The starting design is a 64-residue minibinder that rests two helices against the bacterial aminoglycoside nucleotidyltransferase ANT(9).

Target sequence: MGPKATEVIEPVPMTDIRKAIKESLPGLIASINGDERNVILTLARMWLTASTGEIRSKDLAAEWAIPQLPDEHATLLNKAREAYLGECVDKWEGMESEVAELVNHMKKSIESSLNIQLPFRIV

Starting design: MARRRQPRSEPSAARRERALRRLEAAEAQLRELERNGDDGEEAREVRREIRQLRFFLWLIDGDN

Predicted structure:
């Protein structure tokens, strides 16, 4: 696994990192048109960090996320990964519905991971 | 429009620039609060915003 977020960025509590992810999601998603590859891959990075506490490159975060997605979503995330690596064309015209569904899936997965990661067993 | 050699789209560049401007503004705000001896809730919120912006910049800009 890659370095912990707290090791890469100035010592920052994971609670602050999780809050930053949660607060950045709406703006990131709202600006996806014309930037589909980068937004999709950044969502994969957010998902990985929210789930594992680690930070990985865009391509490695996508590799982590792909096995956890239904086939149609995984195919589209892999397209973003390959485009990032220069292995396929970075063109998304005609895929707006599929992209929106993938984005919504990853957004929900990120939000679910943020709600689970807290040590809420103070009972 | 096909993009062959450009590593960063216009929306991505604009997103990065906005975050950098906000970070610079937040850092200036924190310096002013600290100059006035303010180490209360407002300063804590500005420090949190700075950390969040730095993390966001790392996340959209990181590696490669």
């Amino acid at each position: 696994m890659g370095p912990k977020a707290t090791e890469v960025i100035e010592p920052v509590p994971m609670t602050d990192i999780r809050k930053a992810i949660k607060e950045s999601l709406p703006g990131l998603i709202a600006s996806i048109n014309g930037d589909e590859r980068n937004v999709i891959l950044t969502l994969a990075r957010m998902w990985l960090t929210a789930s594992t506490g680690e930070i990985r490159s865009k391509d490695l975060a996508a590799e982590w996320a792909i096995p956890q997605l239904p086939d149609e979503h995984a195919t589209l995330l892999n397209k973003a990964r390959e485009a990032y690596l220069g292995e396929c064309v970075d063109k998304w015209e005609g895929m707006e519905s599929e992209v929106a569904e993938l984005v919504n899936h990853m957004k929900k997965s990120i939000e679910s991971s943020l709600n689970i990661q807290l040590p809420f067993r103070i009972v | 429009m096909a993009r062959r050699r450009q590593p960063r789209s216009e929306p991505s560049a604009a997103r990065r620039e906005r975050a950098l401007r906000r970070l610079e503004a937040a850092e200036a705000q924190l310096r002013e609060l600290e100059r006035n001896g303010d180490d209360g809730e407002e300063a804590r919120e500005v420090r949190r915003e700075i950390r969040q912006l730095r993390f966001f910049l790392w996340l959209i800009d990181g590696d490669n």

The binder's first helix meets the target around Leu28, Ser31 and Asp35. Its second helix supplies most of the interface, setting Phe55, Trp58 and Leu59 against a largely hydrophobic surface, and its tail reaches the target's Tyr84. All structures and effects on binding here are computed rather than measured, reflecting how a structure prediction model judges the interface.

## Trial 1: R51Y

The binder's Arg51 lies against target Val12 and forms a salt bridge with Asp16. What happens with tyrosine there?

Result: The design ranks far worse than the start and has no reliable pose. Tyrosine cannot supply a positive charge for Asp16, which may explain the drop.

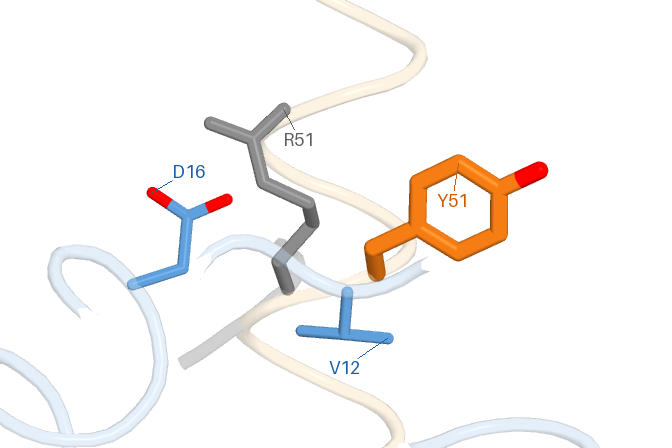
R51Y beside Val12 and Asp16, with the old side chain gray, the new one orange and target residues blue. In every panel, a dashed line is a polar contact in that particular model; some don't hold up in repeat predictions, and the text doesn't count them.

## Trial 2: G62P

Gly62, in the binder's tail, only grazes target Arg45. Does a rigid proline make a difference?

Result: Computed binding holds about level, and the start remains the running best. Pro62 makes a backbone hydrogen bond to target Tyr84 while binder Phe55 loses touch with target Ile21, possibly an even trade.

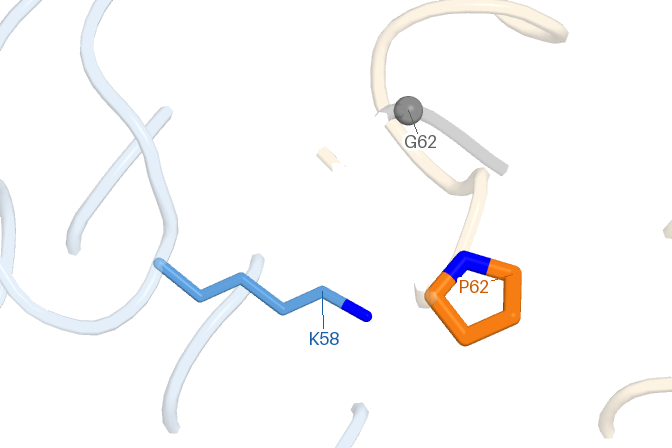
G62P near target Lys58, with the old binder laid onto the new pose.

## Trial 3: R15F

On the first helix, Arg15 touches target Leu28, hydrogen-bonds to Ser31 and pairs with Asp35. How does phenylalanine fare in its place?

Result: It ranks far worse, and the binder's placement becomes uncertain. A bulky nonpolar ring probably suits this partly polar patch poorly.

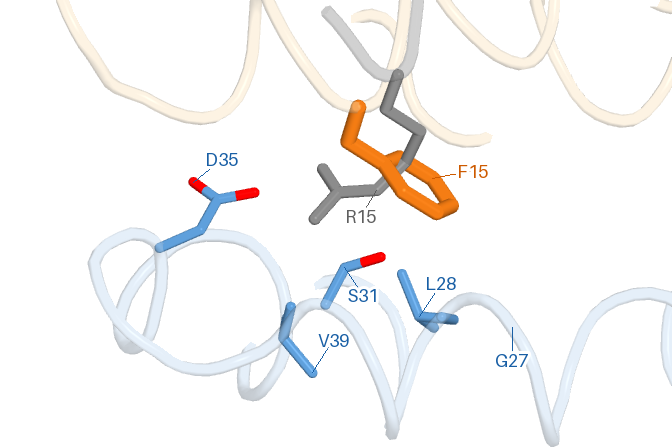
R15F among target Leu28, Ser31 and Asp35.

## Trial 4: F55T

Phe55, on the second helix, nestles among the target's Ile9, Ile17, Ile21 and Ile55. What does threonine do here?

Result: Computed binding goes down sharply, with no dependable pose. Threonine is likely too short and polar to cover these isoleucines.

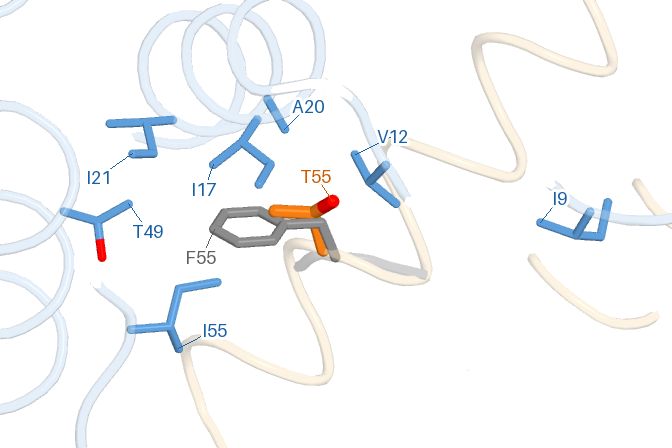
F55T with target Ile9, Ile17, Ile21 and Ile55.

## Trial 5: F55M

What if methionine, hydrophobic and flexible, replaces Phe55 among the same target isoleucines?

Result: This also ranks far worse and leaves the pose unresolved. Hydrophobicity alone seems insufficient, suggesting that the broad, flat ring matters.

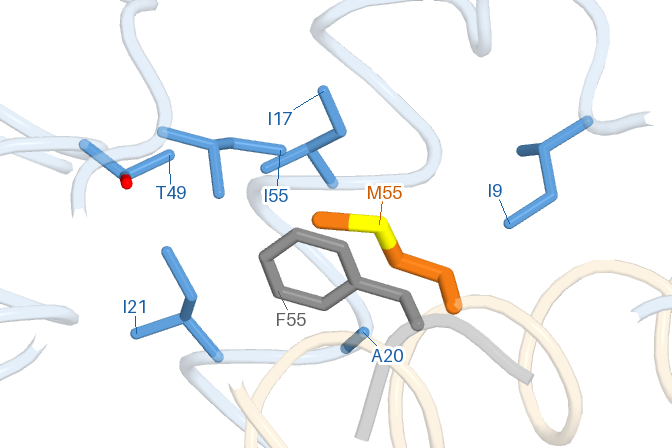
F55M with target Ile9, Ile17, Ile21 and Ile55.

## Trial 6: R48S

Arg48, earlier on the second helix, makes only glancing contact with target Asp16 and Lys19. How does a small serine compare?

Result: Computed binding goes up greatly, and R48S is carried forward in the new running best. Ser48 hydrogen-bonds to target Asp16. The short side chain may fit more neatly, and it removes a positive charge that could repel target Lys19.

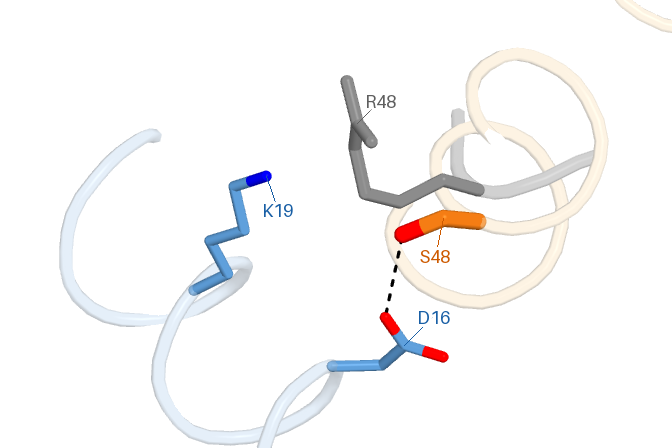
R48S beside target Asp16 and Lys19.

## Trial 7: F55M with Ser48 in place

In the running best, Phe55 rests on target Ile17 and Ile55. How does methionine fare in this setting?

Result: The variant ranks far worse and cannot be placed with confidence. Ser48 apparently does not make up for losing the ring.

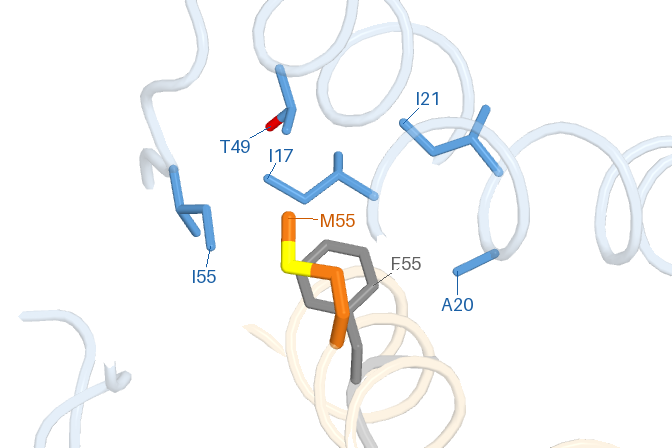
F55M near target Ile17, Ala20 and Ile55.

## Trial 8: S9G and D63E

In the binder's loops, Ser9 hydrogen-bonds to target Asp35, and Asp63 lies against target Ser57 and Lys58. What follows from glycine at 9 and glutamate at 63?

Result: Computed binding goes down steeply. Gly9 has no lasting target contact, and Glu63 merely brushes target Tyr84. The missing hydroxyl, a looser backbone or the longer acid could each be responsible.

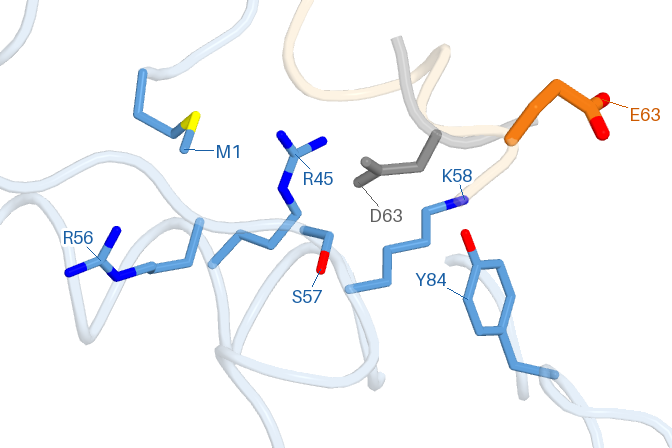
D63E near target Ser57, Lys58 and Tyr84.

## Trial 9: F55E and W58F

The binder's Phe55 contacts target Ile17 and Ile55, and its Trp58 also leans on Ile55. What if they become glutamate and phenylalanine, respectively?

Result: The pair ranks far worse, with no trustworthy pose. A charge among isoleucines is a plausible cause, though the smaller ring at 58 may contribute.

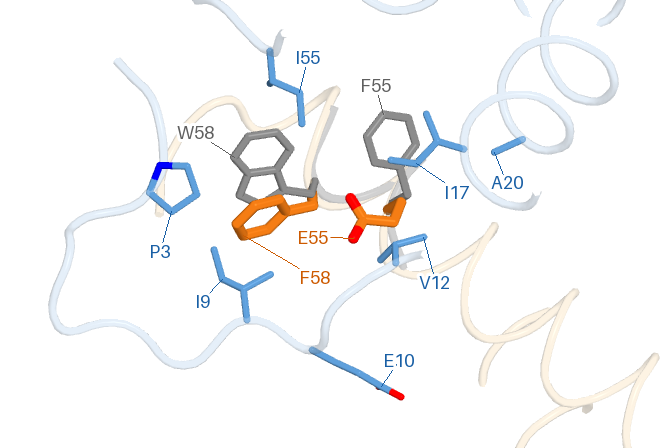
F55E and W58F near target Ile9, Ile17 and Ile55, with the variant laid onto the earlier design's pose.

## Trial 10: F55Y and G62P

Phe55 sits on target Ile17 and Ile55, while the tail's Gly62 has no consistent partner. How do tyrosine at 55 and proline at 62 do together?

Result: The design ranks better, and both substitutions join R48S in the running best. Tyr55 lies against target Ile17 and Ala20, and Pro62 skims target Lys58 and Tyr84. Binder Arg15 gains a hydrogen bond to the backbone of target Ser31, and binder Trp58 reaches target Ala5.

Tyrosine keeps the ring this patch seems to prefer, and proline may steady the tail. G62P alone changes little in the starting design, which hints at tyrosine, but neither is tested alone alongside Ser48.

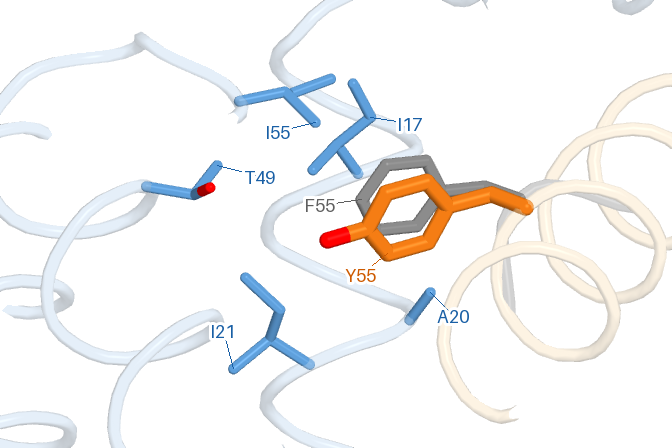
F55Y with target Ile17, Ala20 and Ile55.

## Trial 11: D63N and N64D

At the binder's tip, Asp63 now has no stable contact, and Asn64 makes a backbone hydrogen bond to target Arg45. Does swapping them matter?

Result: The ranking hardly moves, so the swap is not kept. Asp64 forms a salt bridge with target Arg45, Asn63 grazes target Tyr84, and binder Asp61 gains a backbone hydrogen bond to target Lys58. Such contacts may be worth little on a mobile tail.

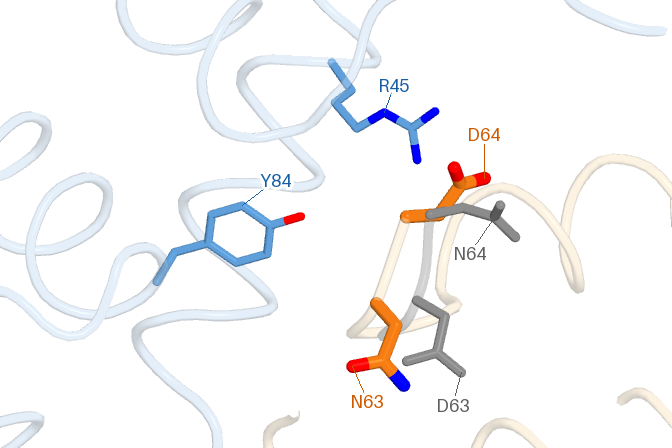
D63N and N64D beside target Arg45 and Tyr84.

## Trial 12: P62D

The binder's Pro62 lightly touches target Lys58 and Tyr84. What does aspartate do there?

Result: Computed binding is essentially unchanged, and Pro62 stays. Binder Asp62 and Asn64 make backbone hydrogen bonds to target Lys58, while Trp58 loses target Ala5. Proline's rigidity therefore seems dispensable.

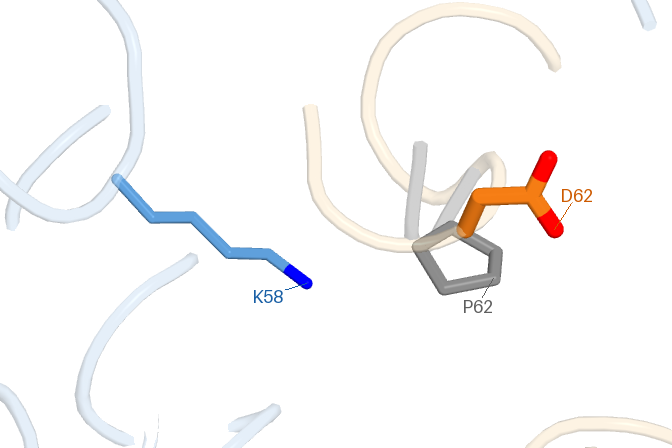
P62D beside target Lys58.

## Trial 13: S48H and L59Y

On the second helix, Ser48 hydrogen-bonds to target Asp16. Leu59 fits against target Thr42, Arg45 and Met46, with a backbone hydrogen bond to Arg45. What happens with histidine at 48 and tyrosine at 59?

Result: The design ranks far worse, and no convincing pose emerges. Both side chains grow, so either could crowd its site.

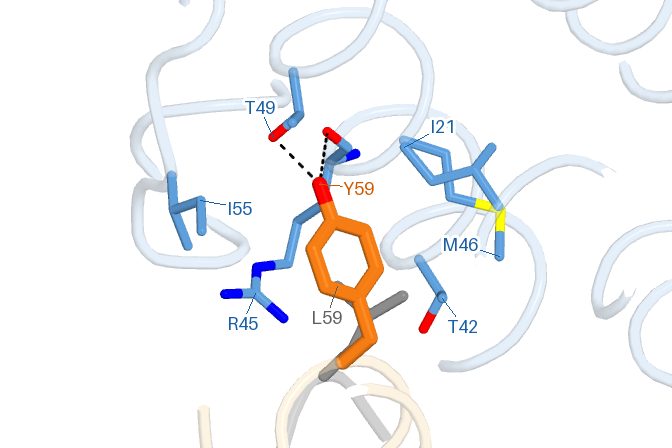
L59Y among target Thr42, Arg45 and Met46.

## Trial 14: R15N and F56T

Arg15 engages target Leu28, Ser31 and Asp35, while the second helix's Phe56 rests on target Ser24. How do asparagine at 15 and threonine at 56 compare?

Result: They rank about level with the running best and are not kept. The pose shifts, with Asn15 against target Gly27 and Thr56 just reaching Ala20 and Ser24. Binder Ser12 replaces Ser9 in bonding to target Asp35, and Pro62's backbone bonds to target Lys58. Binder Gln52 and Trp58 lose target Ala20 and Ala5, respectively.

Arg15's contacts thus look replaceable here, so the drop with R15F may owe more to the added ring than to the lost arginine.

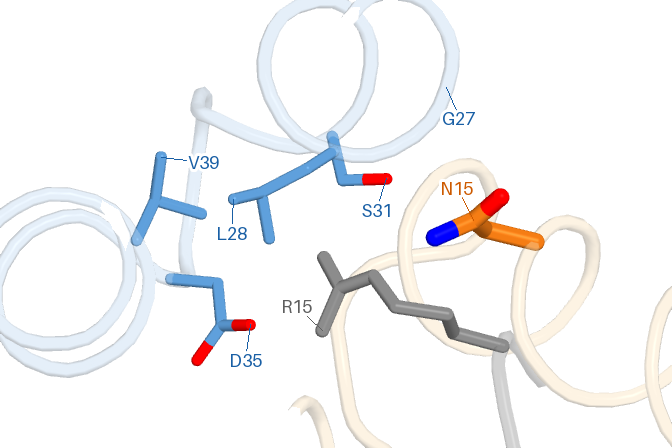
R15N near target Gly27, Leu28, Ser31 and Asp35.

## Trial 15: S12F and L59Y

Ser12, on the first helix, brushes target Asp35, and Leu59 sits against target Thr42, Arg45 and Met46. What comes of phenylalanine at 12 and tyrosine at 59?

Result: Computed binding goes down a long way, leaving the pose in doubt. Both designs carrying L59Y fare badly, suggesting limited room at 59, but each includes another enlarged side chain that could be to blame.

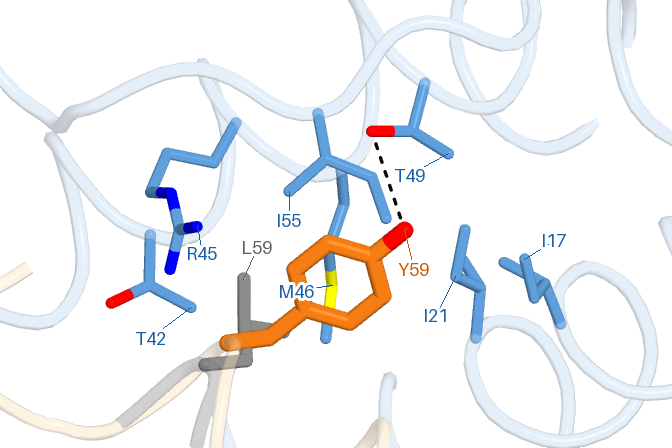
L59Y with target Ile21, Thr42, Arg45 and Met46.

## Trial 16: Q52M and Y55F

Gln52, on the second helix, lies across target Asp16, Lys19 and Ala20, and Tyr55 contacts target Ile17 and Ala20. What if 52 becomes methionine and 55 returns to phenylalanine?

Result: The variant ranks far worse. Met52 keeps the same neighbors, Phe55 touches target Ile17 and Ile55, and binder Trp58 loses target Ala5. These modest changes do not explain so large a drop, though losing either the amide or the hydroxyl may matter.

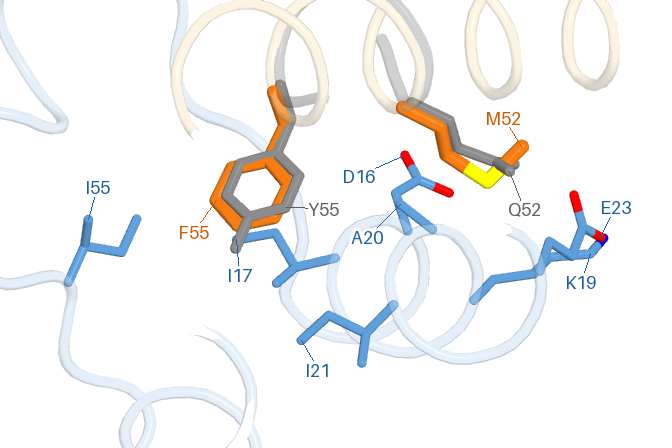
Q52M and Y55F with target Asp16, Ile17, Lys19, Ala20 and Ile55.

## The best design

The overall best comes from trial 10. It carries R48S, F55Y and G62P, ranks far better than the start and has a confidently predicted interface.

Final design: MARRRQPRSEPSAARRERALRRLEAAEAQLRELERNGDDGEEAREVRSEIRQLRYFLWLIDPDN

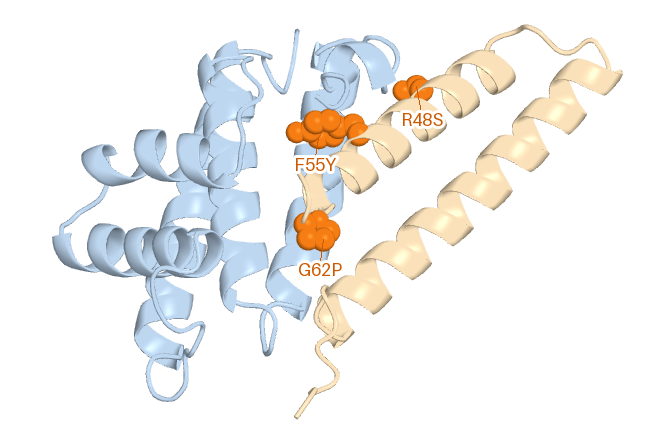
The final complex, with the target pale blue, the binder pale orange and the side chains changed by R48S, F55Y and G62P as orange spheres.

## What this target wants from a binder

The predictions favor a helix with an aromatic ring at binder position 55, against target Ile17. Tyrosine appears in the best design, while threonine and methionine rank far worse. Beside it, the best design keeps Trp58 against target Ala5, Ile9, Arg45 and Ile55, and Leu59 against target Thr42, Arg45 and Met46. An acid at 55, a smaller ring at 58 and tyrosine at 59 all look risky, though each is tested only in a pair.

Around target Asp16, the predictions favor polar partners: a small serine at binder position 48 in place of arginine, a positive arginine at 51, and possibly glutamine at 52.

Near target Ser31 and Asp35, they favor polar side chains such as the binder's Ser9 and Arg15, and disfavor phenylalanine at 15. Extra polar contacts from tail positions 62 to 64 bring no clear gain in computed binding, so the predicted priorities are covering the hydrophobic patch and satisfying Asp16.